# Designing a nanobody against a Hahella Suppressor of fused domain protein

The target was a Suppressor of fused domain protein from unclassified Hahella.

Target sequence: MLGDDERRLVNDIRRTVILHDYISHWGQPISRTLCSNKKSQVDVEVYEFSSKEDGVYRLATIGISGQVLEGGGLANWEFLLSLPAEWEKEETSEVVNYLLDIMAYSLRPDVEVKVGNTIPETSLAPASWTTKAVLFDEPRGEPEEMSSFKVGHQVVDLIWLVPITEKERQLIKNSGIEEFDKWEAHSDNSLIDVKRMSIF

Starting nanobody (both chains numbered sequentially): QVQLVESGGGLVQAGGSLRLSCAASGFTGNFDNAAWYRQAPGKEREWVAAILSNSGSEKYADSVKGRFTISRDNAKNTVYLQMNSLKPEDTAVYYCYVEIYKEYWGQGTQVTVSA

Backbone model:
Amino acid sequence: MLGDDERRLVNDIRRTVILHDYISHWGQPISRTLCSNKKSQVDVEVYEFSSKEDGVYRLATIGISGQVLEGGGLANWEFLLSLPAEWEKEETSEVVNYLLDIMAYSLRPDVEVKVGNTIPETSLAPASWTTKAVLFDEPRGEPEEMSSFKVGHQVVDLIWLVPITEKERQLIKNSGIEEFDKWEAHSDNSLIDVKRMSIF
Amino acid sequence: QVQLVESGGGLVQAGGSLRLSCAASGFTGNFDNAAWYRQAPGKEREWVAAILSNSGSEKYADSVKGRFTISRDNAKNTVYLQMNSLKPEDTAVYYCYVEIYKEYWGQGTQVTVSA
């Protein structure tokens, strides 16, 4: 196992690589929130990116990757949350806290973070949202090279957190993601609209 | 209304075995991910084992790996924890966790392992 200084260097390199890729595609972040966990050796950062260019307000994490998972192994993902422009707010925001809360939830050993998996409805979602469950998805609408980051021999996946209704989550679980995608393709609602009704 | 009923706890001598059951009812279909957690007096609740719905993977805490087995019976909507080679340090209240519409937690069942 690497010593503490070497582990910190590896984590700093990973952070630098991922941040560079975010900036290359989304521009300079407008804000950064540092989440220090006294039990963790690796801080998690939430970067916010402006909605000015395409109407999409983006929040993305750095620092989930490399966390030691209970039950063995290291986390190999970061989260993307995409929201409509009206959610772009001041330094402290409800959605930054939500993203950090979902991160903590997703590090539980009874959660498997993979494309197509879901989180059931929780009280973590803002009260005003109708979409209180979560789908882990590929970052659709982003360049394909944003789906993962290669850091040396490690691959870090960028997982899009798609807020969904519990009704939608049940459809995905019972009938598969392709059935959800089929309904979504015929829906007028944007998946980033956290106040939308179920697509079916 | 969703209900979880844990059973199978009790007093057992070190080296013995127990099988915990957690029966889920009050909903349509099957539960998703499930897990067992435990809490010893004066300690924080800790994760013991999980069985993941999509992958079918079973995960275990290092302290129980090789001794405990989690399993499920979808026809009965029941999750099990087979505990073998029990040690006094396994003494705790064991809580089942199941994912249905949201998180659901059982009331807990006491397991006491005597030296």

Every structure and outcome described here was computed, and none was measured.

## Leucine 52 to tyrosine, glutamate 99 to arginine, isoleucine 100 to aspartate

This variant was expected to be a stronger binder than the starting design and became the running best. In CDR2, Tyr52 kept leucine's packing against target Asp110 and Glu112 and added a hydrogen bond to the Pro109 backbone. In CDR3, Arg99 gave up glutamate's salt bridge to target Arg169 but stayed against Pro120 and hydrogen-bonded to Tyr105. Asp100 kept its backbone bond to Arg169 and formed salt bridges with that residue and Lys173, a natural pairing for an acid facing a basic stretch of helix.

The binder's Lys59 and Lys65 also gained bonds to the target backbone at Glu70 and Gly71, respectively. No single mutation could be credited.

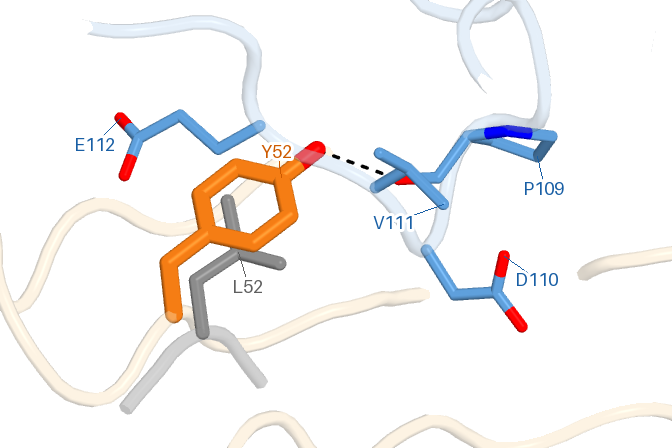
Leucine 52 (gray) to tyrosine (orange), with target Pro109 to Glu112 (blue). These views use one predicted model apiece and draw its polar contacts as dashes; only those that persist from model to model count as bonds in the text.

## Phenylalanine 31 to methionine, tyrosine 52 to tryptophan

The calculation strongly disfavored this pair and could not place the nanobody reliably. Phe31 in CDR1 had only grazed target Lys173, so the likelier cause was Trp52, which is bulkier than tyrosine and lacks its hydroxyl.

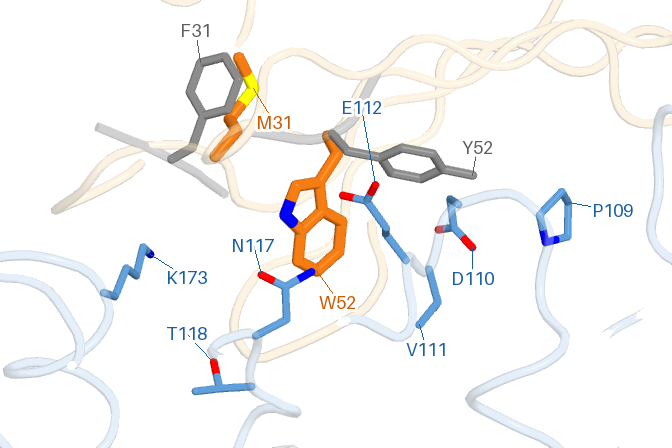
Tyrosine 52 to tryptophan and phenylalanine 31 to methionine, with target Pro109 to Glu112 and Lys173.

## Glycine 29 to phenylalanine, phenylalanine 31 to threonine, tyrosine 101 to leucine

Favored by the calculation, these mutations were carried forward. In CDR1, position 29 stayed clear of the target and position 31 still just brushed Lys173. Leu101 in CDR3 lay against target Glu121 as well as Glu166, which tyrosine had already touched. Leucine may have fitted better between them, although the binder's Asp100 now sat near the like-charged Glu166.

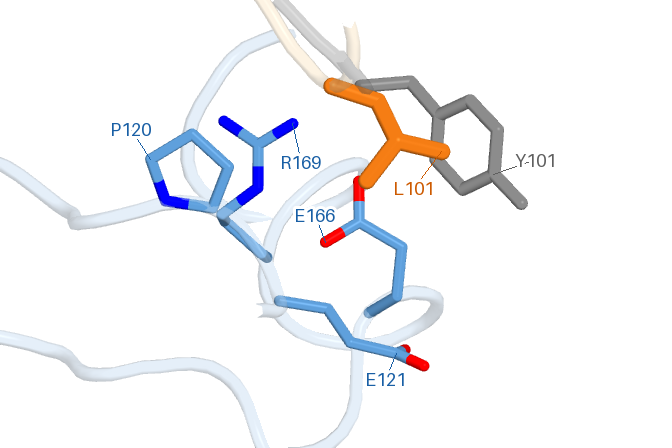
Tyrosine 101 to leucine, with target Pro120, Glu121, Glu166 and Arg169.

## Aspartate 32 to glutamate, tyrosine 52 to isoleucine

A much weaker binder was expected here, and the running best stood. Ile52 touched target Glu112 but lost tyrosine's contacts with Pro109 and Asp110. In CDR1, the longer Glu32 paired with target Arg169 instead of Lys173, and the binder's Asp100 lost its own bridge to Lys173. New contacts from binder Thr31, Ala50 and Lys59 apparently did not compensate.

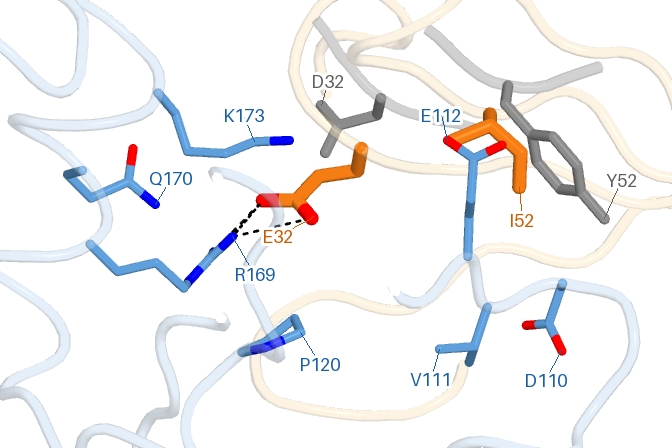
Tyrosine 52 to isoleucine and aspartate 32 to glutamate, with target Asp110, Glu112, Arg169 and Lys173.

## Serine 53 to alanine, lysine 102 to glutamate

The calculation favored this variant, which became the running best. Neither position, in CDR2 and CDR3 respectively, touched the target consistently before or after, so the contacts did not explain the gain.

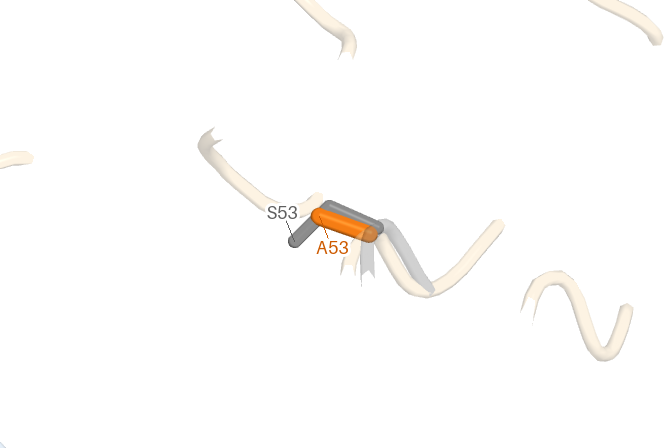
Serine 53 to alanine, with no target residue close enough to draw.

## Serine 55 to asparagine, lysine 59 to aspartate, glutamate 103 to glutamine

These mutations were heavily disfavored, leaving no dependable model of the complex. In CDR2, Ser55 had hydrogen-bonded to target Glu112, and Lys59 to the Glu70 backbone. In CDR3, Glu103 had formed a salt bridge with target Arg108. Aspartate would bring negative charge toward Glu70, and neutral glutamine could not keep the bridge.

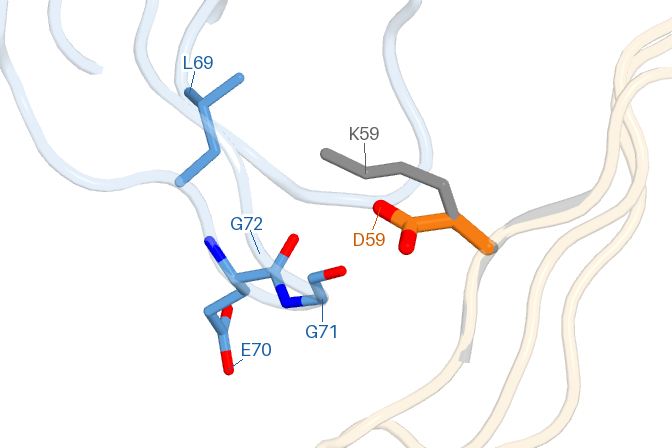
Lysine 59 to aspartate, laid onto the earlier pose, with target Leu69 to Gly72.

## Serine 55 to leucine, arginine 99 to glutamine

The result was expected to be a far weaker binder, and its position on the target was uncertain. Leucine's side chain could not replace serine's hydrogen bond to target Glu112. Glutamine removed a possible repulsion from target Arg108, but may have been too short to reproduce arginine's contacts with Tyr105 and Pro120.

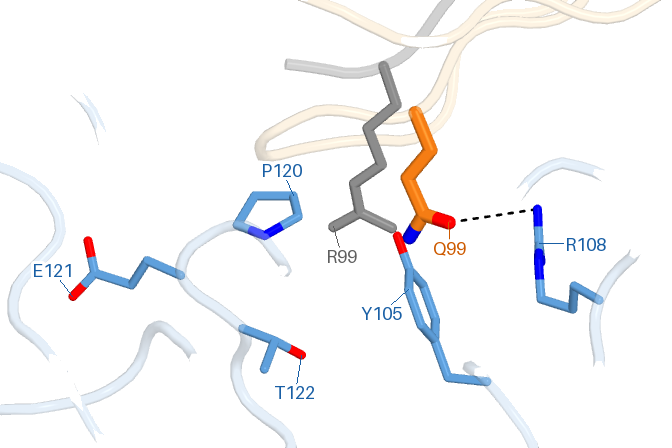
Arginine 99 to glutamine, with target Tyr105, Arg108 and Pro120.

## Tyrosine 52 to asparagine, asparagine 54 to glutamine

This CDR2 pair was also strongly disfavored, with no trustworthy binding mode. Asn52 lacked the ring that had rested on target Asp110 and Glu112. Gln54 kept the amide that had bonded to target Asn117, but its extra length may have spoiled the geometry.

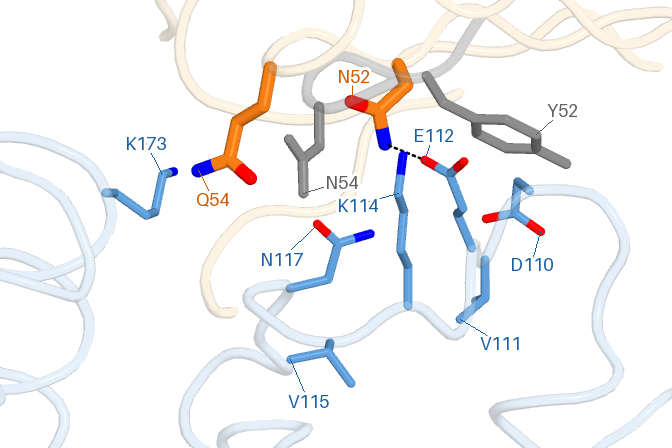
Tyrosine 52 to asparagine and asparagine 54 to glutamine, with target Asp110, Glu112 and Asn117.

## Alanine 35 to valine, asparagine 54 to valine, serine 55 to isoleucine

Predicted binding fell sharply, and no clear arrangement emerged. Branched hydrocarbons replaced the polar binder side chains that had bonded to target Asn117 and Glu112, probably a poor match for this polar surface. Val35 added bulk in CDR1 where alanine had skimmed target Asp110.

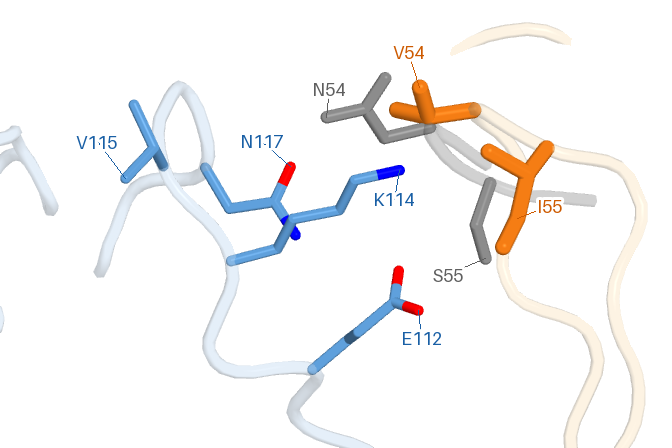
Serine 55 to isoleucine and asparagine 54 to valine, laid onto the earlier pose, with target Glu112 and Asn117.

## Alanine 50 to threonine, tyrosine 52 to glutamate, tyrosine 97 to tryptophan

The calculation disfavored these by a wide margin and settled on no convincing complex. All the replaced residues had bordered target Asp110, Ala50 only lightly, and Tyr97 in CDR3 had also hydrogen-bonded to target Arg108. Glu52 would put an acid against Asp110 and Glu112, while the larger Thr50 and Trp97 may have crowded the loop.

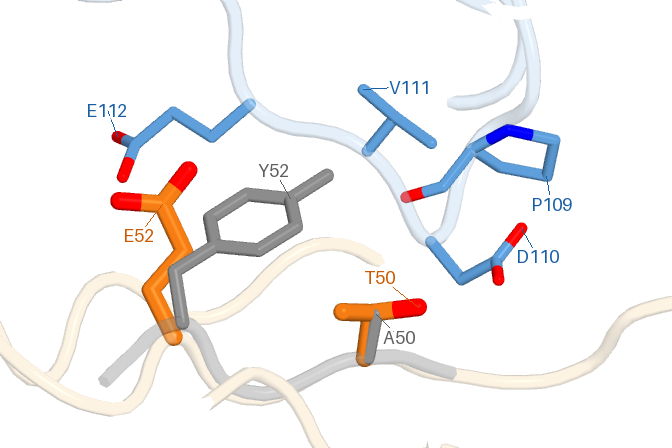
Tyrosine 52 to glutamate and alanine 50 to threonine, laid onto the earlier pose, with target Pro109 to Glu112.

## Aspartate 32 to serine, asparagine 33 to histidine, tyrosine 52 to valine

This variant was expected to be a much weaker binder and could not be docked with confidence. Ser32 lacked the charge to pair with target Lys173, and His33 replaced the CDR1 amide that had bonded to the Asp110 backbone. Val52 was probably too small to cover that target loop as tyrosine had.

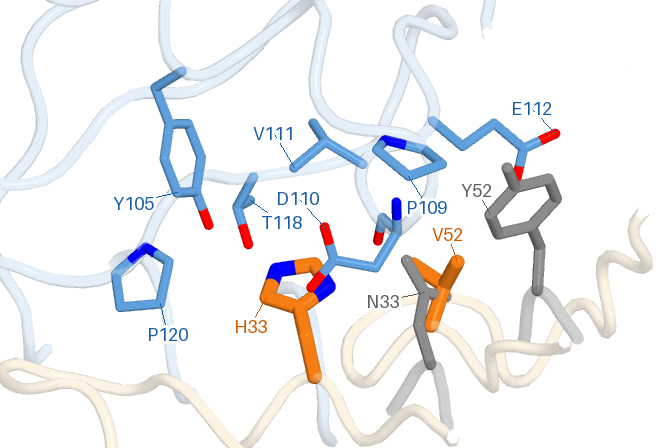
Tyrosine 52 to valine and asparagine 33 to histidine, with target Pro109 to Glu112.

## Asparagine 33 to tryptophan, alanine 50 to valine, serine 55 to alanine

Again the calculation was strongly unfavorable and the placement unreliable. Trp33 and Val50 added bulk beside target Asp110, where room may have been limited. Ala55 stayed small but lacked the hydroxyl that had bonded to target Glu112.

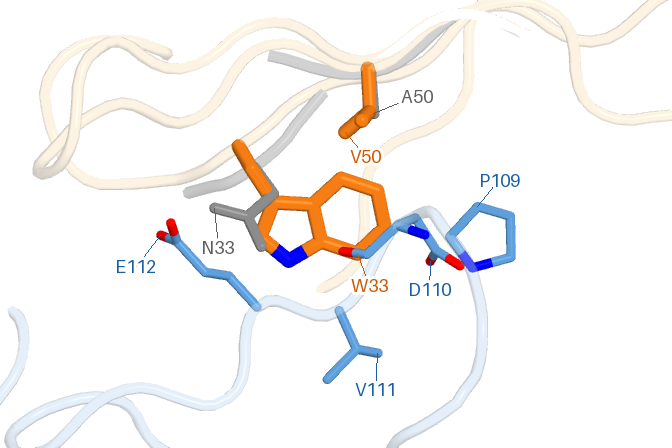
Asparagine 33 to tryptophan and alanine 50 to valine, laid onto the earlier pose, with target Pro109 to Glu112.

## Alanine 50 to tyrosine, asparagine 54 to glutamine, lysine 59 to arginine

Far weaker binding was expected from this combination. Tyr50 pressed against target Pro109 and Asp110, where alanine had made only glancing contact. However, the binder's framework Tyr37 lost its hydrogen bond to Asp110, and Tyr97 lost its hold on both Asp110 and Arg108, suggesting that the new ring had displaced the target loop from them. Gln54 touched target Asn117 without bonding to it, and Arg59 lost lysine's bond to the Glu70 backbone.

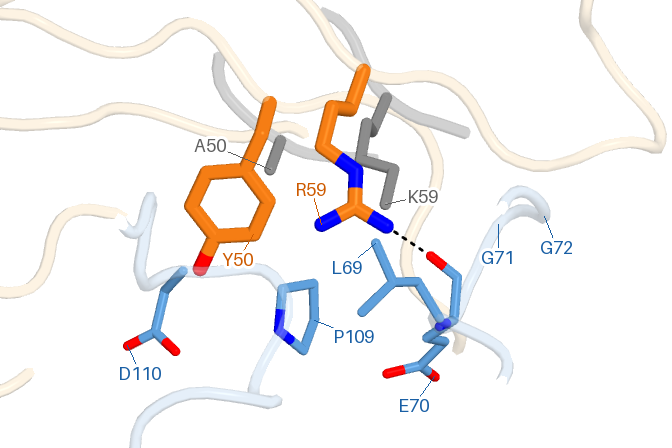
Lysine 59 to arginine and alanine 50 to tyrosine, with target Glu70, Gly71, Pro109 and Asp110.

## Tyrosine 52 to phenylalanine, leucine 101 to alanine

The calculation neither favored nor disfavored this pair, so the running best was kept. Phe52 lost the hydrogen bond to target Pro109 but lay across Asp110, Val111 and Glu112, which suggested that the ring mattered more than the hydroxyl. Ala101 only grazed the target residues leucine had rested on. The binder's Ser57 gained a bond to Glu112 and Ala50 moved against Asp110, perhaps offsetting the loss of Asn33's bond to Asp110 and Arg99's contacts with Tyr105.

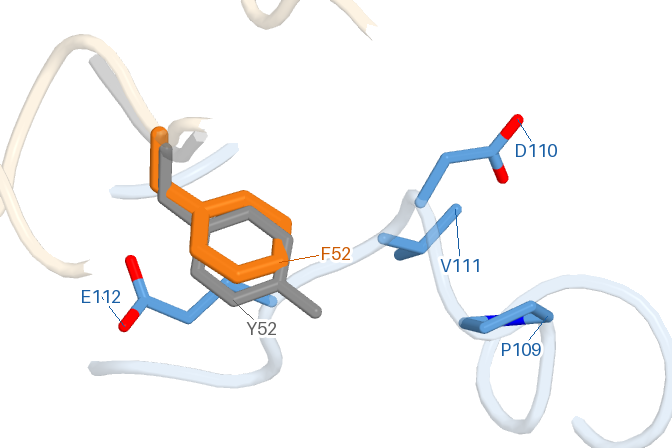
Tyrosine 52 to phenylalanine, with target Pro109 to Glu112.

## Aspartate 32 to tyrosine, alanine 35 to histidine, serine 55 to lysine

This set was markedly disfavored and yielded no credible pose. Tyr32 gave up the salt bridge to target Lys173, and His35 may have crowded target Asp110. Lys55 might have complemented target Glu112 in charge, but was perhaps too long for serine's place.

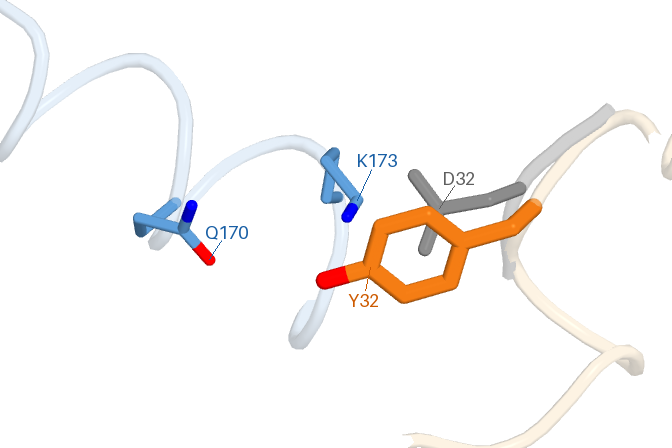
Aspartate 32 to tyrosine, laid onto the earlier pose, with target Gln170 and Lys173.

## Threonine 31 to aspartate, tyrosine 52 to histidine

The model predicted a far weaker binder and left its orientation unresolved. Asp31 offered an acid near target Lys173, which threonine had hardly reached. The smaller, more polar ring of His52 may have been a poor substitute against target Asp110 and Glu112, though its effect was not isolated.

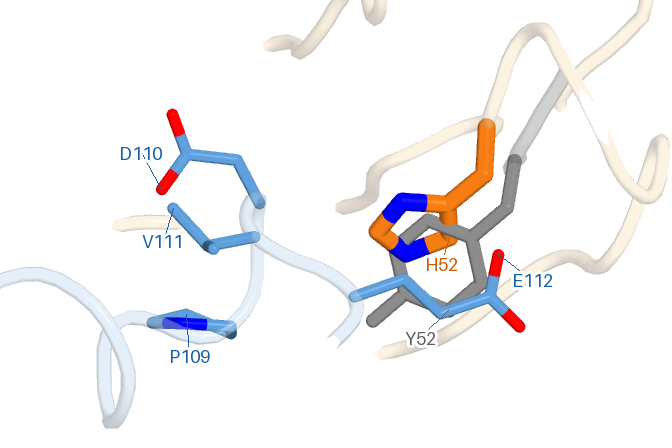
Tyrosine 52 to histidine, with target Pro109 to Glu112.

## Asparagine 54 to histidine, serine 55 to histidine, aspartate 100 to tyrosine

These mutations were strongly disfavored, and no reliable interface formed. The histidines replaced the compact binder side chains bonded to target Asn117 and Glu112. Tyr100 removed the charge near target Glu166, but with it the carboxylate that had paired with Arg169 and Lys173 at a position also bonded to Gln170.

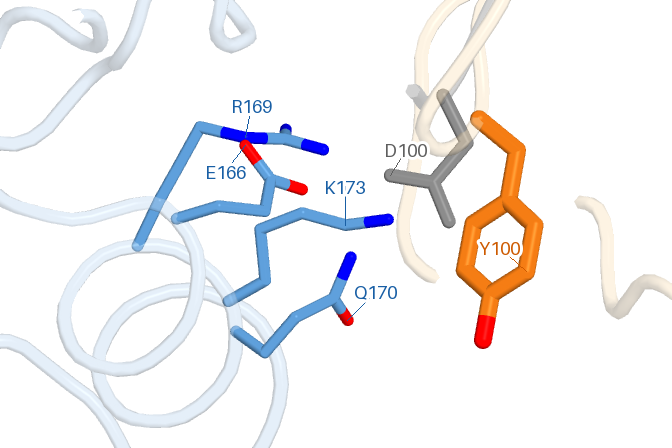
Aspartate 100 to tyrosine, laid onto the earlier pose, with target Glu166, Arg169, Gln170 and Lys173.

## Aspartate 32 to asparagine, tyrosine 97 to valine, arginine 99 to leucine

A much weaker binder was expected, leaving the running best unchanged. Asn32 reduced the salt bridge with target Lys173 to a hydrogen bond. Val97 lost the bond to target Arg108 and scarcely reached Asp110, while Leu99 left Tyr105 and Pro120 to lie against Asp110. Shorter hydrocarbons apparently could not replace this pair's reach and polar ends.

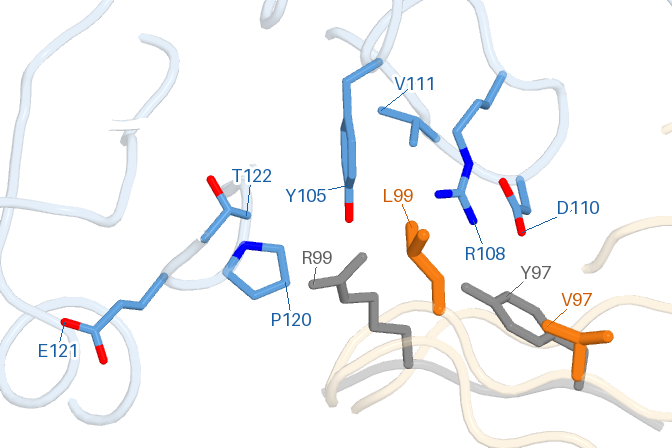
Arginine 99 to leucine and tyrosine 97 to valine, with target Tyr105, Arg108, Asp110 and Pro120.

## The best design and what the target wants

The best design carried Phe29, Thr31, Tyr52, Ala53, Arg99, Asp100, Leu101 and Glu102. It was expected to be a far stronger binder than the start, and its interface was modelled with confidence.

Final sequence: QVQLVESGGGLVQAGGSLRLSCAASGFTFNTDNAAWYRQAPGKEREWVAAIYANSGSEKYADSVKGRFTISRDNAKNTVYLQMNSLKPEDTAVYYCYVRDLEEYWGQGTQVTVSA

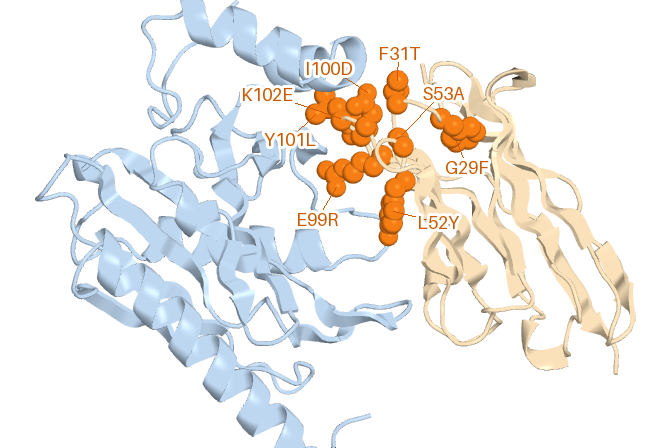
The final complex, with the target pale blue, the binder pale orange and mutated side chains as orange spheres.

Because mutations always came in groups, preferences at single positions remained inferences. The predictions favored surrounding the target's Arg108 to Glu112 loop with binder Asn33, Tyr37 and Tyr97 as hydrogen-bonding partners, Glu103 opposite Arg108, and tyrosine or possibly phenylalanine at 52. Small, polar Asn54 and Ser55 suited target Asn117 and Glu112.

At the target's helix, the calculation favored aspartates at binder positions 32 and 100, facing Lys173 and, for Asp100, Arg169. Arg99 reached target Tyr105 and Pro120, and Leu101 lay against Glu121 and Glu166. Binder Trp47, Lys59 and Lys65 held the target's turn at Glu70 and Gly71.

The predictions argued against adding bulk at binder positions 33, 35 and 50, replacing Asn54 or Ser55, removing the charge at 32 or 100, shortening Arg99, or exchanging Tyr52 for anything tried other than phenylalanine.